The target was the chemotaxis protein methyltransferase Cher2.

Target sequence: MAFTYFFRDMHTLELIIKHVVPYIAGRSKVRVWDAGCAMGPEPYSLAMLFAENLGHFAFRNFHIDATDLDASNQFGKSICEGVYKEDALRRIPRDYFKKYFQPDGMSGCFKINELIRSKVFYQRHDLLSLQPVGYGFSLVLCKNVLLHFQPSERIEVIKMFHGALAPGGYFAMEQTQKMPQEIEHLFEQVTSDGQLFRKSV

Starting minibinder: NPPKVIYEGAEDDEHYERHRPALERIVEAAERNNGEIVEERYVFEGKRYWVAGYHYRAKGEDYITVILNELPRQ

The predicted pose of the binder on its target:
């Protein structure tokens, strides 16, 4: 079972906003790859944070490609609908909840609003195919996925992410995931308190 | 002032309680190794596990993030 929740690991998300927003502030098109999106809380959390920190023009052309292996083909329905039970939303800051969610029917379900929902594009994807879902990403986020791979597989997947990044683009992992020593030269770690990296070449 | 410990994953995960000794070991290791990811692999009830910790300082506070996962059979 893929487990996640809205605003999981807020520290890493705040580091992402701190470094990535200035990098993309002058761009007319912003692409983000969220690799391992599960039921959707992570890409939607990221979209809400960018919505709060980008100007109107930059956010208009902001896109998240949200991918997951989704072997049972169950995640896409949840992500596309953007409907969650109230209990699943308990970790969302109150001002975000008030701004970005609306009641959906009766039974304690809420739907993320169209401004945010329209920024997240789901597809099933196997990272071990080593075929990126696109190129020129300003950010690739891959949290709580690589720990399930063999060390050599992690290296190849991260190299694929590196190739998918735009010049100067950012890569982020969960706090407890090490950058493999074999490929650390491909990145510069940009903070001492998280696994956030910038493509060096 | 001991670091604030954050257990990544579900707060009510049964693995949290069943694996308390490993969690305590990794918290102690992380506390001694500020800025480094510490990890341990072990077998528990016939299954393989990985636990990792990361000690960092943010906004004037010390934090330790801990994650516990079952590993694929090997």
């Amino acid at each position: 079972m893929a487990f996640t929740y809205f605003f999981r690991d807020m520290h890493t998300l705040e580091l992402i906003i701190k470094h990535v927003v200035p990098y993309i502030a002058g761009r007319s098109k912003v692409r983000v790859w969220d690799a391992g999106c599960a039921m959707g809380p992570e890409p939607y959390s990221l979209a809400m944070l960018f919505a709060e920190n980008l100007g109107h023009f930059a956010f208009r052309n902001f896109h998240i490609d949200a991918t997951d292996l989704d072997a049972s083909n169950q995640f896409g329905k949840s992500i596309c609908e953007g409907v969650y039970k109230e209990d699943a939303l308990r970790r969302i800051p109150r001002d975000y909840f008030k701004k970005y969610f609306q009641p959906d029917g009766m039974s304690g379900c809420f739907k993320i609003n169209e401004l945010i929902r329209s920024k997240v594009f789901y597809q099933r994807h196997d990272l071990l195919s080593l075929q990126p879902v696109g190129y020129g990403f300003s950010l690739v986020l891959c949290k709580n996925v690589l720990l399930h791979f063999q060390p050599s597989e992690r290296i190849e997947v991260i190299k694929m992410f590196h190739g998918a990044l735009a010049p100067g683009g950012y890569f982020a992992m969960e706090q407890t995931q090490k950058m493999p020593q074999e490929i650390e030269h491909l990145f510069e770690q940009v903070t001492s308190d998280g696994q956030l990296f910038r493509k060096s070449v | 002032n001991p670091p604030k410990v954050i257990y990544e994953g579900a707060e009510d995960d049964e693995h949290y309680e069943r694996h308390r000794p490993a969690l305590e070991r990794i918290v102690e290791a992380a506390e001694r190794n500020n800025g480094e990811i510490v990890e341990e692999r072990y077998v528990f009830e016939g299954k393989r596990y990985w636990v990792a910790g990361y000690h960092y300082r943010a906004k004037g506070e010390d934090y330790i993030t801990v994650i516990l996962n079952e590993l694929p059979r090997q």

All structures and binding effects described here were predicted rather than measured, and may be mistaken.

## Mutant 1: E8D and I37W

Benchmarked against the starting design, the E8D/I37W mutant ranked far lower for predicted binding. The binder's Glu8 had formed a salt bridge with target Arg8, while its loop residue Ile37 had rested against target Thr176, Gln177 and Lys178. The mutant could not be placed reliably on the target. A shorter acid may have lost reach, or the bulky indole may not have fitted, but the two effects could not be separated.

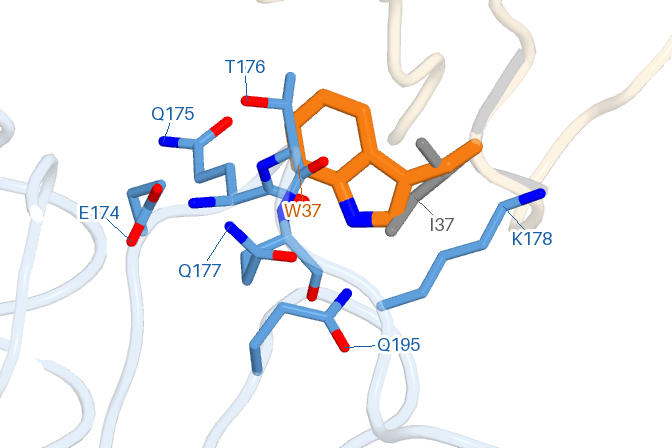
I37W, overlaid on the earlier pose near target Thr176, Gln177 and Lys178, with the old side chain gray, the new one orange and target residues blue. Throughout, dashed lines are the polar contacts of just the one model drawn; the text follows the consensus of the predictions, so the two can differ.

## Mutant 2: A10V

A10V left the design a much weaker binder in prediction. Ala10, in a binder loop, had only grazed target Phe3, yet with the branched valine no dependable binding mode emerged. So slight a contact did not explain the loss.

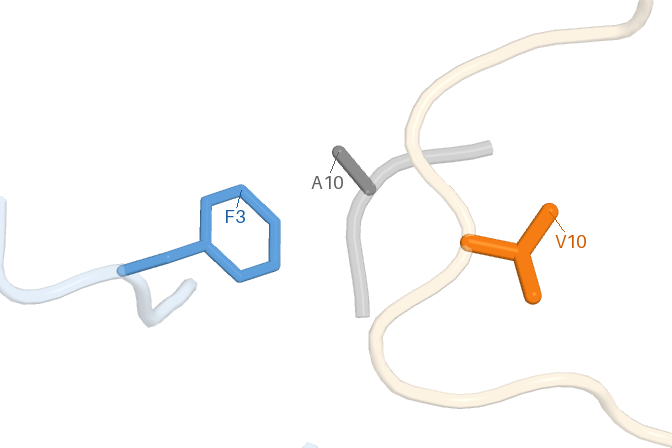
A10V, overlaid on the earlier pose beside target Phe3.

## Mutant 3: R57G and I67V

Predicted binding after R57G and I67V was reduced. Binder position 57, on strand 3, stayed at the fringe of target Asp193, and position 67, on strand 4, still lay against target Thr176. Glycine may have loosened the strand, or valine may have filled less space, but neither replacement was tested alone.

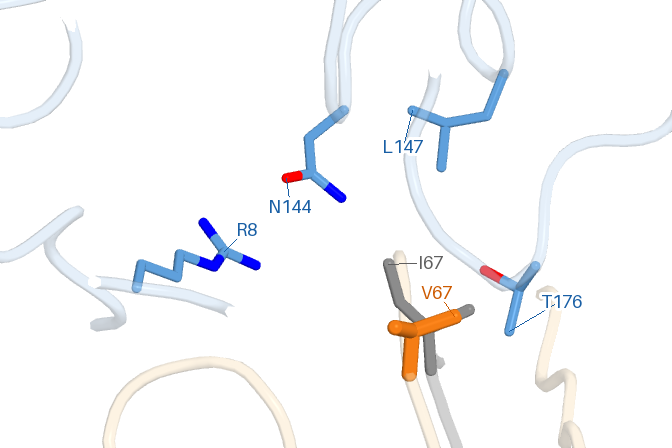
I67V among target Arg8, Asn144, Leu147 and Thr176.

## Mutant 4: A10V and I67D

The complex with the A10V/I67D mutant was predicted to be far tighter than that of the running best, still the starting design. Binder Asp67 kept isoleucine's contact with target Thr176 and added a salt bridge to target Arg8 and a hydrogen bond to target Asn144. Binder Glu8 gave up its own bridge to Arg8, escaped repulsion from target Asp9 and hydrogen-bonded to target Tyr5. Backbone hydrogen bonds also appeared from binder Gly9, Val10 and Glu11 to target Tyr5, Arg91 and Arg90, respectively.

Since A10V alone had fared badly, the comparison pointed to Asp67, whose carboxylate presumably suited this polar site better than a hydrocarbon did. Whether Val10 helped in its company remained unknown. Both replacements were carried forward.

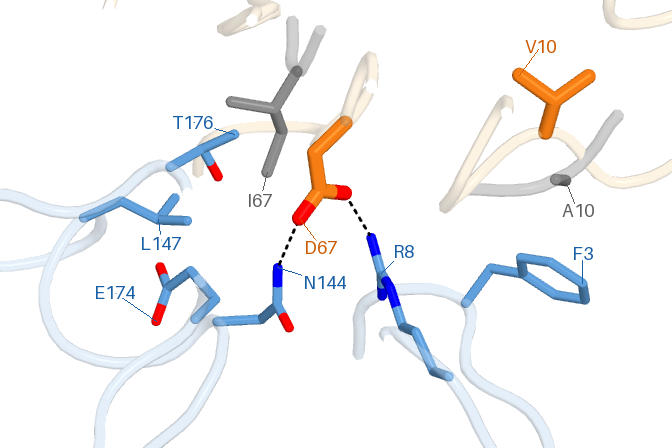
I67D and A10V with target Phe3, Arg8, Asn144 and Thr176.

## Mutant 5: E8R and E11L

The computed binding outlook for E8R with E11L was strongly negative. Binder Glu8 had hydrogen-bonded to target Tyr5 and the backbone of Asp9. Binder Glu11 had leaned on target Phe3 and made backbone hydrogen bonds to target Arg90 and Arg91. The mutant gave no trustworthy pose. Removing two acids and adding a base near several target arginines was a plausible cause, though neither replacement could be singled out.

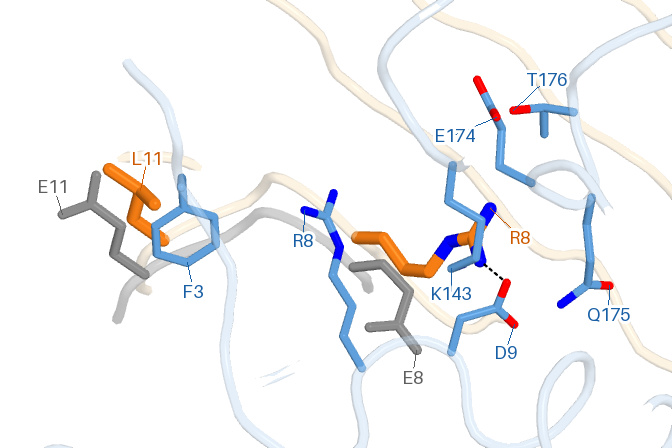
E8R and E11L with target Phe3, Arg8 and Asp9.

## Mutant 6: Y54F

Against the running best, the Y54F mutant ranked far lower for predicted binding. On binder strand 3, Tyr54 had lain against target Gln175 and Asp193 and hydrogen-bonded to the backbone of target Ser192. With phenylalanine, the binder's placement became uncertain. Because only the hydroxyl had been removed, its hydrogen bond appeared to be an important anchor.

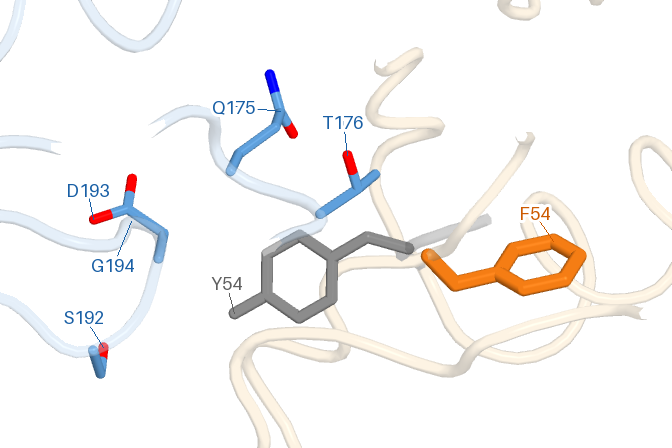
Y54F, overlaid on the earlier pose near target Gln175, Ser192 and Asp193.

## Mutant 7: W50L

W50L made the design a stronger predicted binder and was carried forward. Trp50, on binder strand 3, had pressed against target Leu147, which the smaller leucine scarcely reached. Reduced contact did not account for the gain, although the large ring may have been awkward to accommodate.

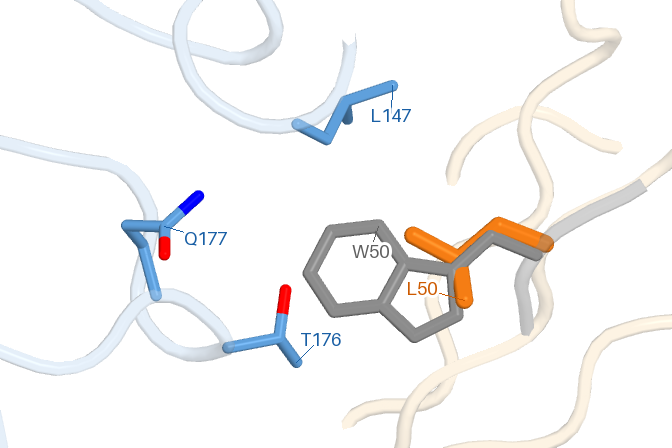
W50L near target Leu147, Thr176 and Gln177.

## Mutant 8: E11F

Modelled binding after E11F was essentially unchanged, so the binder retained Glu11. The ring extended the loop's contact from target Phe3 to Thr4 and Tyr5 as well, while the backbone hydrogen bonds to target Arg90 and Arg91 persisted. This suggested that the main chain mattered more here than the side chain.

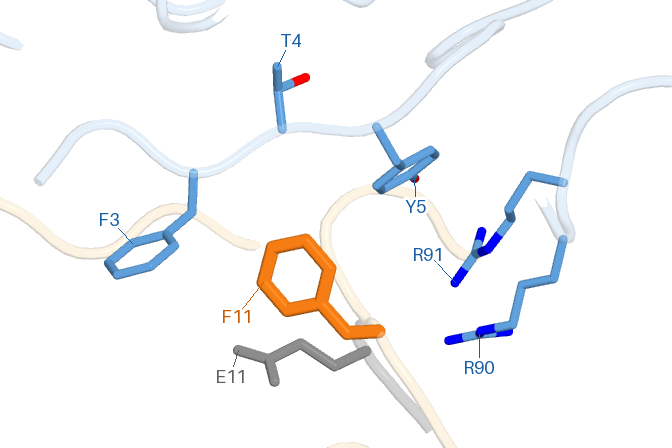
E11F with target Phe3, Thr4, Tyr5, Arg90 and Arg91.

## Mutant 9: L71S

The L71S complex was predicted to be about as tight as that of the running best, and the replacement was not kept. Leu71, in a binder loop, had brushed target Leu147 and His148, whereas serine hydrogen-bonded to His148. Elsewhere, target Gln175 gained packing from binder Tyr54 but lost its hydrogen bond with binder Thr65. These changes may have cancelled out.

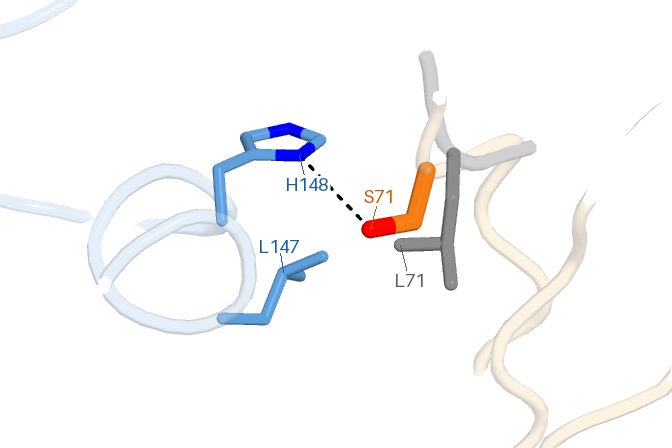
L71S beside target Leu147 and His148.

## Mutant 10: E11D

For E11D, the computed binding outlook was neutral, and the running best stood. Binder Asp11 preserved the contact with target Phe3 and both backbone hydrogen bonds, and added a salt bridge to target Arg90. An ion pair can cost as much in lost hydration as it returns, which may explain the lack of benefit.

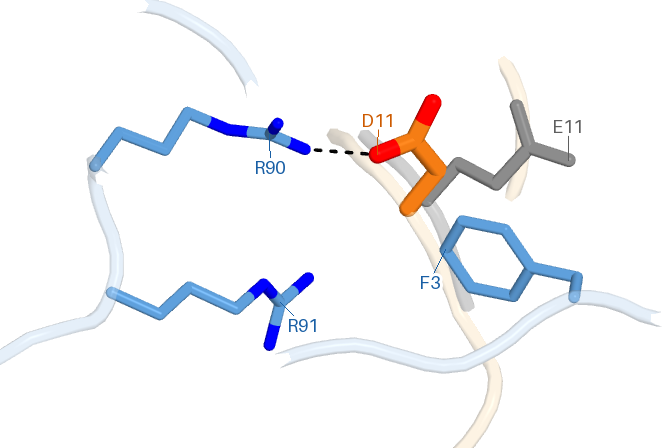
E11D with target Phe3, Arg90 and Arg91.

## Mutant 11: E39L

Compared with the running best, the E39L mutant ranked far lower for predicted binding. Glu39, on binder strand 2, had paired with target Lys178 in the starting design but had no stable target partner in the running best. The leucine mutant could not be positioned with confidence, a result the contacts left unexplained.

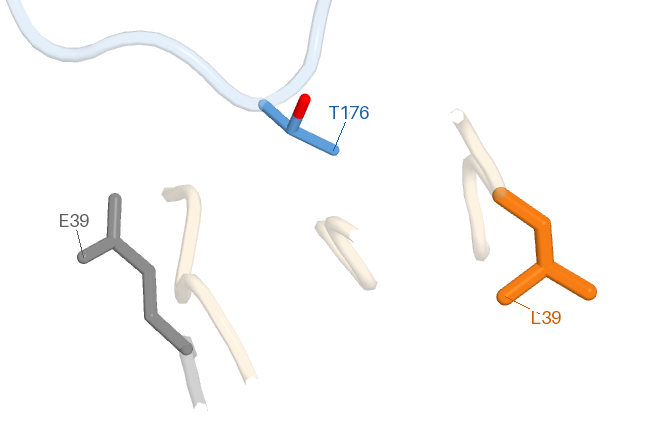
E39L, overlaid on the earlier pose near target Thr176.

## Mutant 12: K59R

K59R left the design about as good a predicted binder as before and was not adopted. Lys59, in a binder loop, had made only marginal contact with target Glu14. Arginine conserved the charge but found no lasting partner, consistent with a peripheral role for this position.

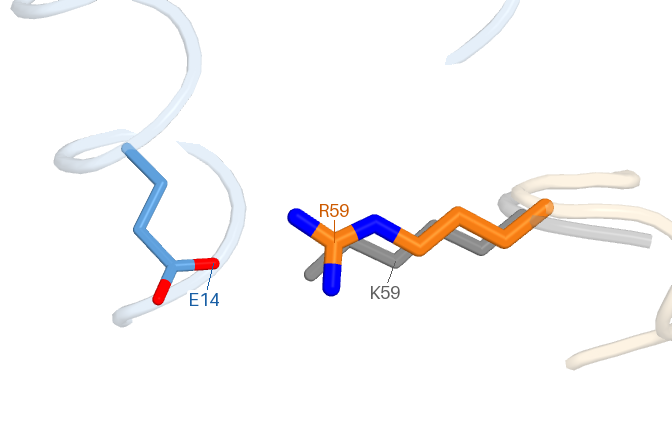
K59R near target Glu14.

## Mutant 13: E8N and A52S

After E8N and A52S, binding was expected to be weaker. Binder Asn8 still touched target Asp9 but lacked glutamate's hydrogen bonds to target Tyr5 and the Asp9 backbone. Ser52, on binder strand 3, sat against target Thr176 as alanine had. The missing bonds offered one explanation and a hydroxyl in a packed site another, and this mutant could not distinguish them.

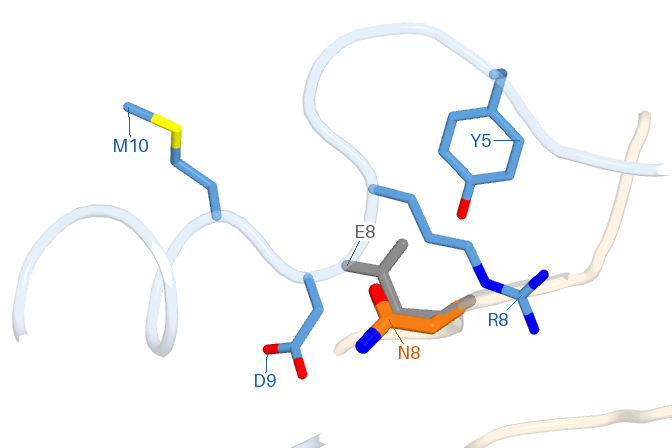
E8N with target Tyr5, Arg8, Asp9 and Met10.

## Mutant 14: G53Y

The G53Y complex was predicted to be less tight than that of the running best. At this position on binder strand 3, glycine and tyrosine alike only skimmed target Thr176, so the contacts gave no reason. The ring may instead have disturbed the binder's own packing.

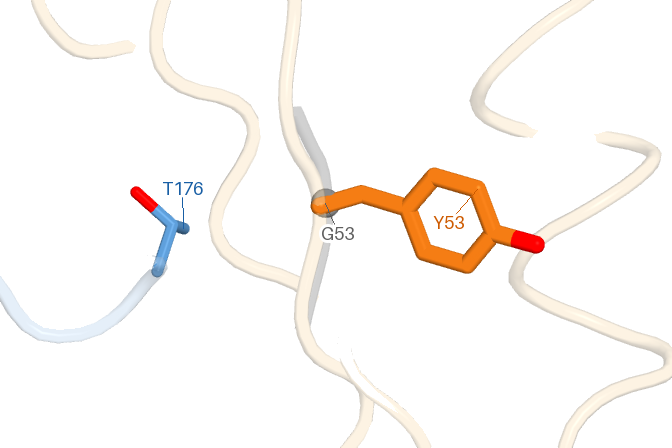
G53Y near target Thr176.

## Mutant 15: P72L

The predicted binding outlook for P72L was positive, and the replacement was kept. Pro72, in the binder's C-terminal loop, had rested on target His148. Leucine retained that contact, reached target Ala2 and formed a backbone hydrogen bond with His148. Neighbouring binder Arg73 gained packing against target Phe149 and a salt bridge to target Glu153. Removing the proline ring frees a backbone amide and relaxes the chain, which probably let the tail settle against the target.

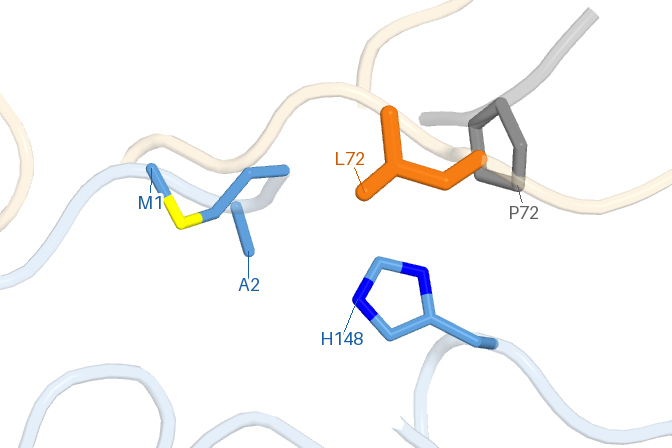
P72L with target Met1, Ala2 and His148.

## The resulting design

The best design overall combined A10V, W50L, I67D and P72L. It ranked far above the start for predicted binding, and its interface was modelled with confidence.

Final sequence: NPPKVIYEGVEDDEHYERHRPALERIVEAAERNNGEIVEERYVFEGKRYLVAGYHYRAKGEDYITVDLNELLRQ

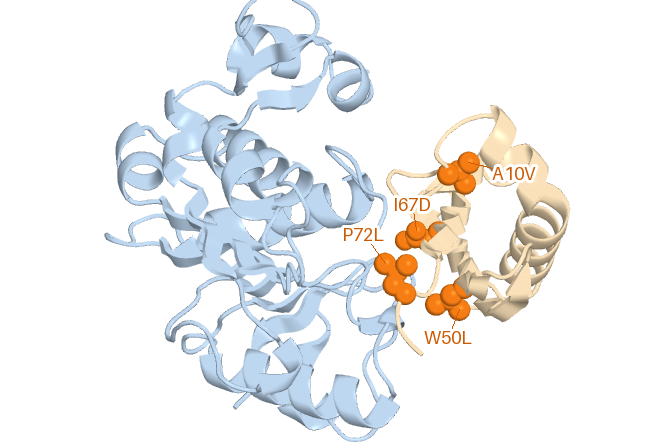
The whole final complex, with the target pale blue, the binder pale orange and the side chains changed by A10V, W50L, I67D and P72L as orange spheres.

The predictions favored a binder sheet with well-placed polar groups: aspartate at 67 for target Arg8 and Asn144, and tyrosine at 54 for the backbone of target Ser192. Glutamate at 8, bonded to target Tyr5 and Asp9, also seemed preferred, although it was only ever replaced in double mutants. The same caution applied to binder Ile37 and Ala52, which supplied nonpolar packing against target Thr176.

Around these positions, the predictions favored leucine over tryptophan at 50, and leucine over proline at 72, beside target Ala2 and His148. Binder residues 9 to 11 held on largely through backbone hydrogen bonds, and position 11 accepted either an acid or phenylalanine. The changes to avoid were removing the Tyr54 hydroxyl, putting tyrosine at 53 or leucine at 39, combining arginine at 8 with leucine at 11, and introducing Val10 without Asp67.